Shaping a nanobody to a Thermincola monooxygenase

The surface this nanobody covers is a helix and a neighbouring strand, with the loop between them, on an antibiotic biosynthesis monooxygenase from Thermincola. It mixes hydrophobic side chains with acidic ones.

Target: MIISIGRLVFKPGMEAKGLETVFENSALGAEQKGCLEATVLQNLDNPAEVLLISKWQDQVSYSNAITNLKRDPKARRLFLKVLPQLEKQPTYASYKILPT

Starting nanobody: EVQLQASGGGLVQAGGSLRLSCAASGRTAEIASAAWFRQAPGKEREFVTAIRWSSGSTSYTDSVKGRFTISRDNAKNTVYLEMNSLKPEDTAVYYCATRATWSRDLSLPESEYDYWGQGTQVTVSS

Folding the sequences together gives this model.
């Protein structure tokens, strides 16, 4: 089981429109095989910053989903729609859950 | 924030039908799923049905399958519950709820839901 975290920072004044686009994009990603959960978090101290958190069954399912989304015209259109709303390029990383 | 207003309850004879509505307002773009719960007198609130906002996929508790239908209208931000072949045991306060987190499983406990309506009374007489 792995966690993917995307970090987006919207341009000033683009937060509401940016969130609409992010919710649409997140829903498309969450429907990929192996996604168990997906949520969007907003930074309480900086409303322009959001995190896209998703839980995946395994690394293979996550990698397949990324490949499928890169080939999906709808996902590409949503990505192009969100880019001009962002202050900077989004960053993405995947994490394994460590025992505590 | 999401605000929910449930309506459409009432008194109906066994075998009858009712349609409940739950109108959402506020930050409705964050809705991932919506659900109906019900609480009968002297009982715990129980899951009835849920719908995924993006796909329209549904889940039903066994006792209502084939009799109840959940649907949504994304343009109106409204969730509906069509209740047919009503039985006295369906008597309860019906609550709508929404969840911001997308989950593969739609049959989630009430603790997983973020926002709740006030509920609407459904009474089914013998």
């Amino acid at each position: 089981m792995i966690i993917s975290i995307g970090r987006l920072v919207f341009k000033p004044g683009m937060e509401a429109k940016g969130l609409e686009t992010v919710f649409e994009n997140s829903a498309l990603g969450a429907e990929q095989k192996g996604c168990l959960e997906a949520t969007v978090l907003q930074n309480l101290d900086n409303p322009a910053e959001v995190l896209l958190i998703s839980k995946w069954q395994d690394q293979v399912s996550y990698s397949n989903a990324i490949t499928n989304l890169k080939r999906d015209p709808k996902a590409r259109r949503l990505f192009l729609k969100v880019l001009p709303q962002l202050e900077k390029q989004p960053t993405y990383a995947s994490y394994k859950i460590l025992p505590t | 924030e999401v605000q929910l207003q449930a309506s459409g309850g009432g008194l109906v004879q066994a075998g009858g039908s009712l349609r409940l509505s739950c109108a959402a307002s506020g930050r409705t773009a964050e809705i991932a799923s919506a659900a109906w719960f019900r609480q009968a007198p002297g009982k715990e609130r129980e899951f009835v049905t849920a719908i995924r906002w993006s796909s329209g996929s549904t889940s039903y508790t066994d006792s209502v399958k084939g009799r109840f239908t959940i649907s949504r209208d994304n343009a109106k931000n409204t969730v509906y519950l069509e209740m047919n072949s009503l039985k006295p045991e369906d008597t309860a306060v019906y609550y709508c709820a929404t969840r911001a987190t997308w989950s593969r499983d739609l049959s989630l406990p009430e603790s997983e839901y973020d926002y709740w309506g006030q509920g609407t009374q459904v009474t089914v007489s013998s």

All structures here are computed, and each reported effect comes from a model's assessment of the interface, not from measurement. Numbering runs sequentially along each chain, without an antibody scheme.

At the start, the binder's CDR1 rests on the target's Phe23, and its CDR2 reaches Glu31. In CDR3, Arg99 forms a salt bridge with the target's Glu37, while Trp102 lies between helix and strand. Each candidate is built on the best design so far and compared with it.

Problem: Is Glu30Leu/Ser111Glu a stronger binder than the starting design?

Solution: Yes, it is predicted to be stronger, and both substitutions stay. In CDR1, leucine replaces glutamate against the target's Phe23, although the binder's Ala29 loses touch with that ring. A hydrocarbon plausibly suits an aromatic face better than a charge does. Position 111 in CDR3 makes no lasting contact either way, but its contribution cannot be separated.

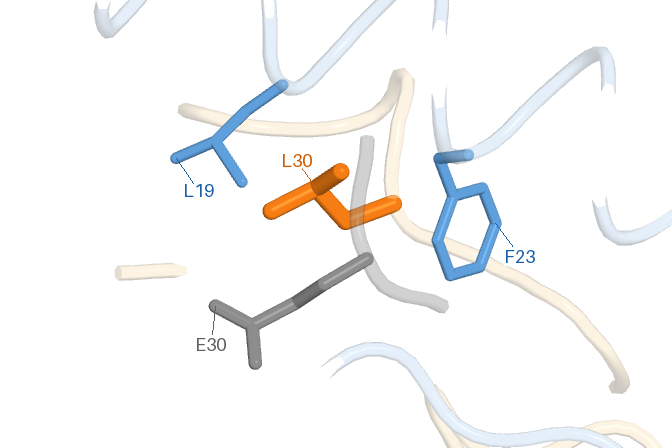
Glu30Leu beside the target's Leu19 and Phe23, with the old side chain gray, the new one orange and target residues blue. Each close-up shows one of several predicted models, with close polar atoms joined by dashes; the text follows the consensus of the predictions, so the two can differ.

Problem: Does Ser55His/Arg99Val bind more tightly or more loosely?

Solution: Far more loosely, by prediction, so it is dropped. The model cannot place it reliably. Ser55 in CDR2 only grazes the target's Glu31, whereas Arg99 pairs with Glu37, so losing that positive charge is the likelier cause.

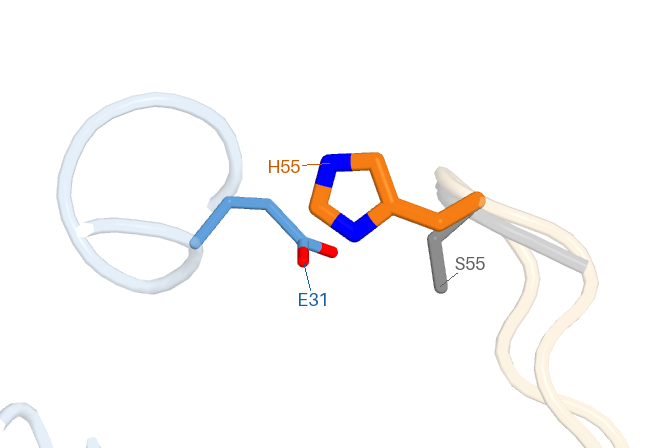
Ser55His near the target's Glu31, with the variant laid onto the earlier design's pose.

Problem: Any binding penalty from Thr28Ile/Ala32Gly?

Solution: None; the model predicts a gain, and both are kept. Ile28 brushes the target's Phe23, which threonine does not steadily reach, while Gly32 gives up alanine's faint contact there. The binder's Ala29 returns to Phe23 and its Ile31 settles against the target's Ser26 and Ala38, though Ser54 loses its hydrogen bond to Glu31. CDR1 may simply be seated better.

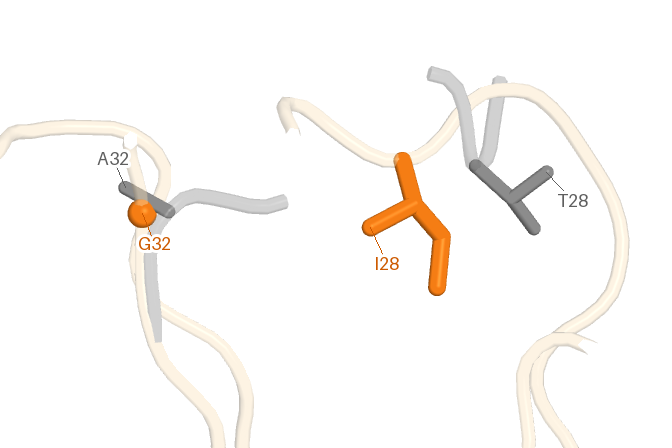
Thr28Ile/Ala32Gly, with the old binder laid onto the new pose and no target residue near enough to draw.

Problem: Is Ile31Leu/Ser54Val stronger than the best design so far?

Solution: No, it is predicted to be equivalent, and is not adopted. Leu31 keeps isoleucine's contacts and adds the target's Ala27 and Thr39. Val54 presses on Ala27, which serine only skims. The extra contact brings no evident benefit.

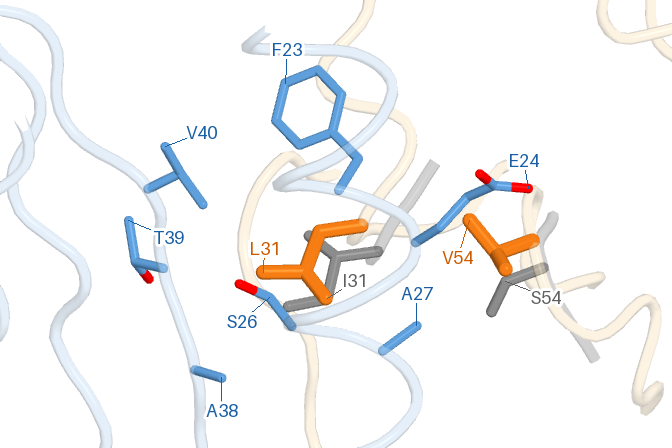
Ile31Leu/Ser54Val among target residues including Ser26, Ala27, Ala38 and Thr39.

Problem: Does Ile31Trp/Ser55Asn tighten or loosen binding?

Solution: It loosens predicted binding and is set aside. Trp31 spreads beyond the target's Ser26 and Ala38 to Phe23, Ala27, Thr39 and Val40. However, Asn55 loses serine's light touch on the target's Glu31, and the binder's Trp102 loses its hydrogen bond and packing there. The bulky new ring may disturb its neighbours.

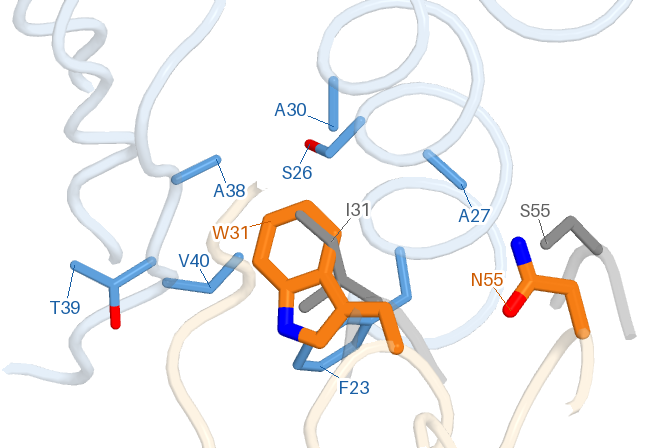
Ile31Trp/Ser55Asn with target residues including Phe23, Ser26, Ala38 and Val40.

Problem: Does Arg52Ile/Arg104His carry a penalty?

Solution: Yes, a large predicted one, so both arginines stay. His104 in CDR3 keeps the backbone pairing with the target's Leu36 but loses arginine's hydrogen bond to the Cys35 backbone. Ile52 gives up a faint contact with the target's Glu31, and the binder's Trp102 also lets go of it. Removing positive charge near this acidic surface probably hurts.

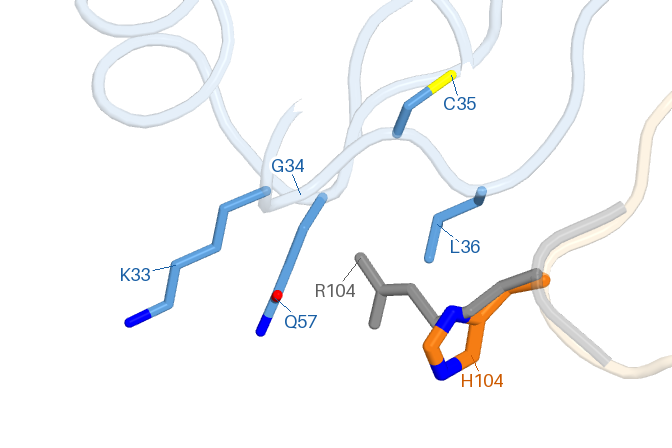
Arg104His beside the target's Gly34, Cys35 and Leu36.

Problem: Is Ser54Phe/Thr101Ser a stronger binder?

Solution: Yes, stronger in the model, and it becomes the best design so far. Where serine skims the target's Ala27, Phe54 covers Glu24, Ala27 and Leu28, a stretch of helix suited to a broad hydrophobic ring. In CDR3, Ser101 turns threonine's loose contacts into a hydrogen bond with the target's Thr39. The binder's Arg27, Ser55 and Ser103 also engage Phe23, Glu31 and Glu37 respectively, while its Arg104 releases Cys35. Either substitution could drive the gain.

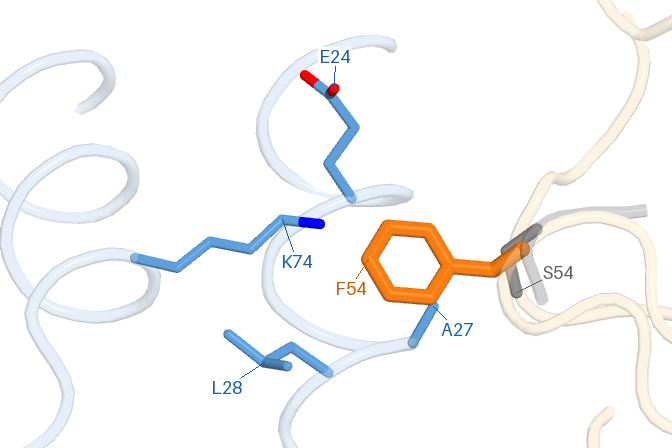
Ser54Phe against the target's Glu24, Ala27, Leu28 and Lys74.

Problem: Does Phe54Leu/Ser103Ala bind more tightly or more loosely?

Solution: Much more loosely, the model predicts, and it is dropped. Leu54 leaves the ring's patch for the target's Phe23, and Ala103 has no hydroxyl to bond with Glu37. New hydrogen bonds from the binder's Arg104 to the target backbone apparently cannot compensate.

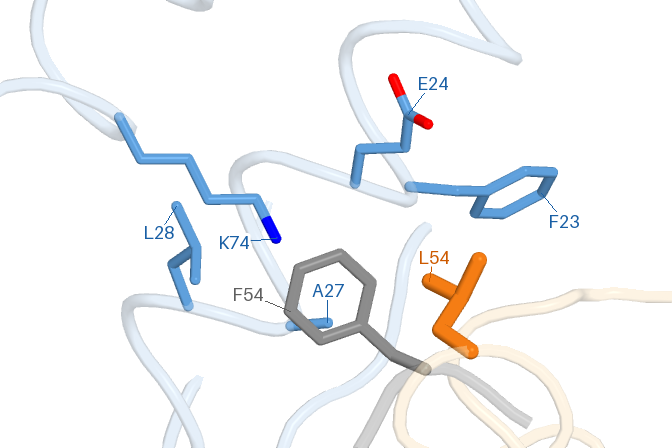
Phe54Leu with the target's Phe23, Glu24, Ala27 and Leu28.

Problem: Any binding penalty from Arg27Phe/Ser55Arg?

Solution: Yes, a predicted penalty, so neither stays. Phe27 rests on the target's Phe23 as arginine does, and Arg55 trades serine's hydrogen bond for a salt bridge with Glu31. Yet the binder's Trp102 loses its bond to Glu31, its Arg99 leaves Glu37 and its Leu30 leaves Phe23. The new charge pair may come at the expense of existing contacts.

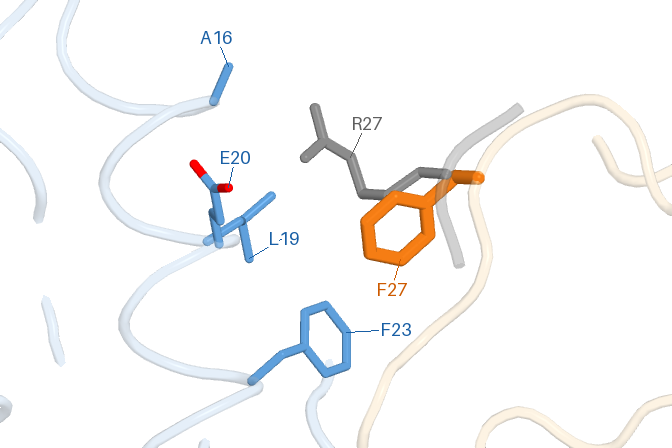
Arg27Phe near the target's Ala16, Leu19, Glu20 and Phe23.

Problem: Is Arg27Asn/Ser103Asn stronger than the best design so far?

Solution: No, it is predicted to be far weaker and is discarded. Without a trustworthy pose, the cause is uncertain. It gives up both arginine's long stem on the target's Phe23 and the serine hydroxyl bonded to Glu37.

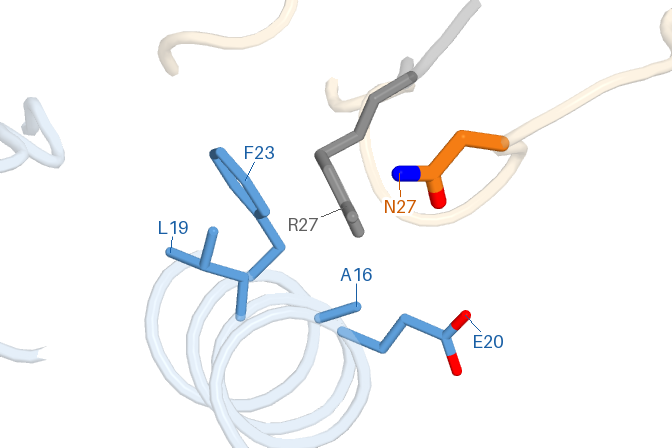
Arg27Asn near the target's Leu19, Glu20 and Phe23.

Problem: Does Leu30Glu/Phe54Ala tighten or loosen binding?

Solution: It loosens modelled binding and is not kept. Glu30 hardly reaches the target's Phe23, and Ala54 retains only a trace of the ring's contact, at Ala27. The binder's Arg99 and Ser103 both release the target's Glu37. Hydrophobic cover on the helix may help hold CDR3 in place.

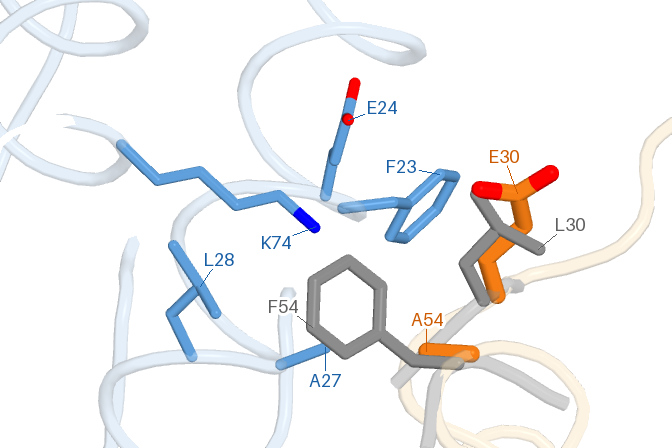
Leu30Glu/Phe54Ala with the target's Phe23, Glu24, Ala27 and Leu28.

Problem: Does Ile31Ser/Phe54Ala carry a penalty?

Solution: Yes, a large one by prediction, and it is dropped. Ser31 still meets the target's Ser26 and Ala27 but misses isoleucine's contact with Ala38. Ala54 again uncovers most of its patch, and the bonds to Glu37 again vanish. With Phe54Ala common to both candidates, the steeper fall suggests that shrinking Ile31 costs more than reverting Leu30.

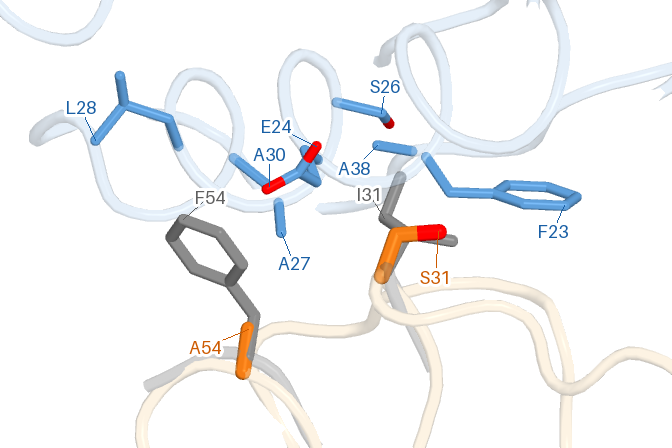
Ile31Ser/Phe54Ala with target residues including Ser26, Ala27, Leu28 and Ala38.

Problem: Is Arg27Ser/Ser101Asp a stronger binder?

Solution: No, it is predicted to be far weaker, has no dependable pose and is set aside. Ser27 is probably too short to replace arginine on the target's Phe23. Asp101 swaps the hydroxyl bonded to Thr39 for a charge that the nearby Glu37 could repel.

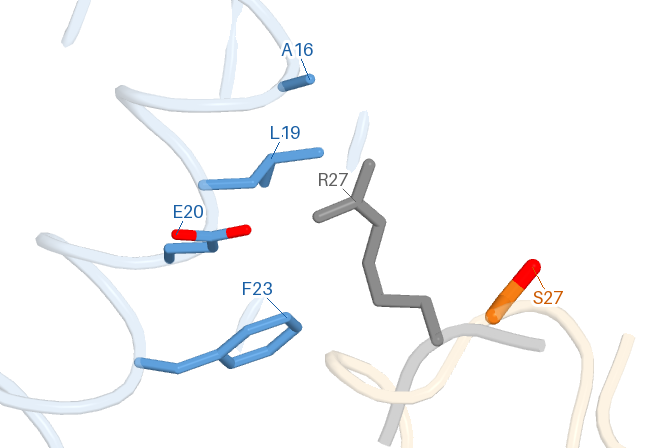
Arg27Ser near the target's Glu20 and Phe23, with the variant laid onto the earlier design's pose.

Problem: Does Arg27Val/Ser103Thr bind more tightly or more loosely?

Solution: Far more loosely in the model, so it is not adopted. Val27 only grazes the target's Phe23. Thr103 keeps a hydroxyl yet loses the bond to Glu37, perhaps because its branch fits poorly. The binder's Arg99 salt bridge goes too.

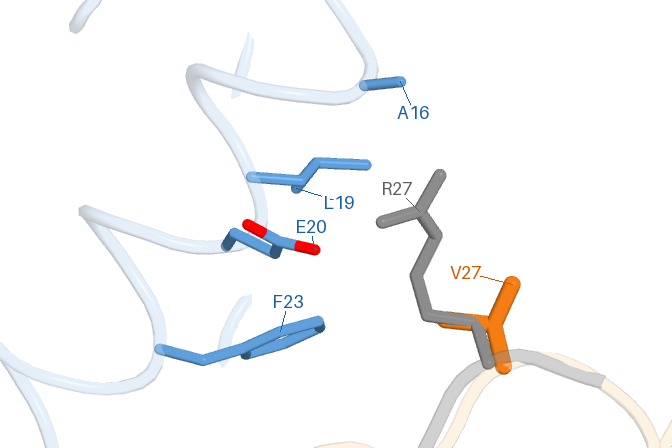
Arg27Val near the target's Leu19, Glu20 and Phe23.

Problem: Any binding penalty from Arg52Gln/Ser103His?

Solution: Yes, a predicted penalty, and it is dropped. In the best design so far, Arg52 forms a salt bridge with the target's Glu31, which neutral glutamine merely brushes. His103 leans on Glu37 without serine's hydrogen bond, and the binder's Arg99 disengages. Both glutamates lose partners, which likely explains the decline.

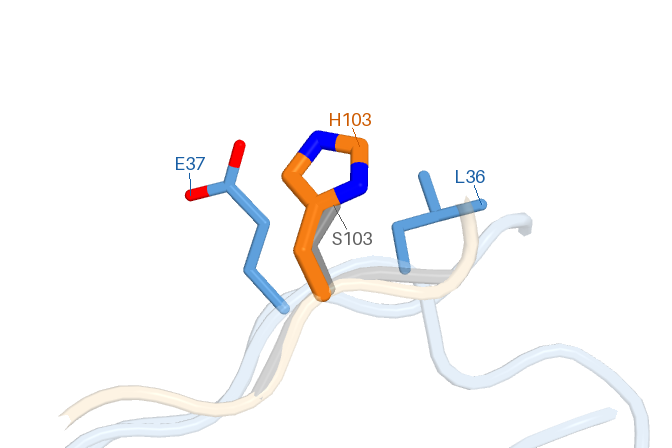
Ser103His beside the target's Leu36 and Glu37.

Problem: Is Ile28Leu/Ser103Glu stronger than the best design so far?

Solution: No, it is predicted to be weaker and is not kept. The binder's Leu28 skims the target's Phe23 just as isoleucine does. Glu103 replaces a hydrogen bond with a like charge beside the target's Glu37, and the binder's Arg99 salt bridge breaks. Repulsion is the natural suspect.

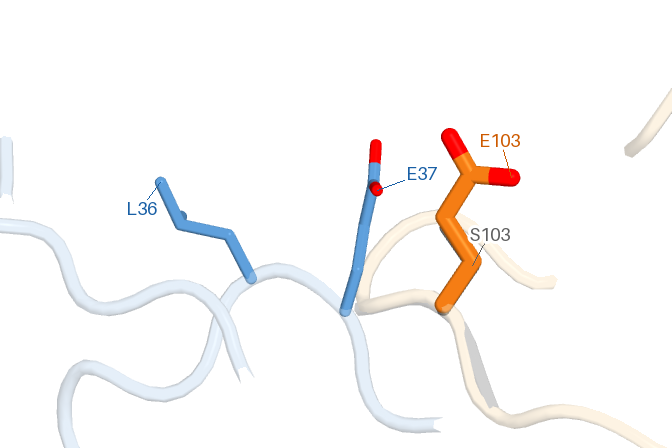
Ser103Glu beside the target's Leu36 and Glu37.

The best design overall carries Thr28Ile/Glu30Leu/Ala32Gly/Ser54Phe/Thr101Ser/Ser111Glu. It has a confidently modelled interface and is predicted to bind far better than the start.

Final nanobody: EVQLQASGGGLVQAGGSLRLSCAASGRIALIGSAAWFRQAPGKEREFVTAIRWFSGSTSYTDSVKGRFTISRDNAKNTVYLEMNSLKPEDTAVYYCATRASWSRDLSLPEEEYDYWGQGTQVTVSS

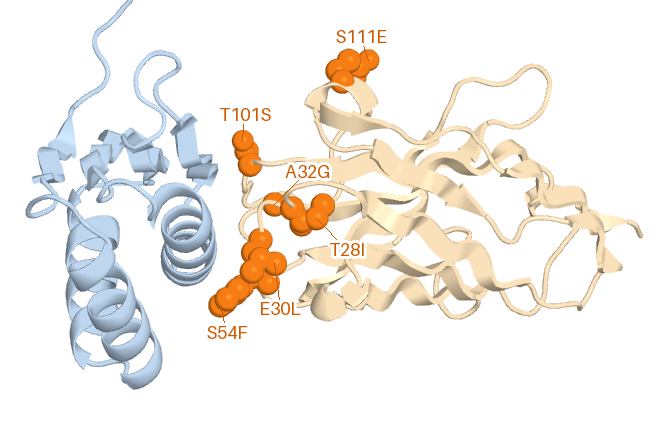
The final complex, with the target pale blue, the binder pale orange and side chains that differ from the start as orange spheres.

Because substitutions come in pairs, lessons about single positions remain inferences. On the target's helix, the predictions favor hydrophobic cover: the binder's Ala29, Leu30 and long Arg27 on Phe23, a medium aliphatic side chain at 31 reaching Ser26 and Ala38, and phenylalanine at 54 across Glu24, Ala27 and Leu28.

For the target's Glu31 and Glu37, they favor positive partners in the binder's Arg52 and Arg99, supported by small hydroxyls at 55 and 103. The binder's Ser101 bonds to Thr39, its Arg104 pairs with the Leu36 backbone, and its Trp102, never varied, spans helix and strand. The predictions argue against shrinking 27 or 54, making 31 very small or very bulky, removing the interface arginines, replacing Ser103, or putting acidic side chains near the target's Glu37.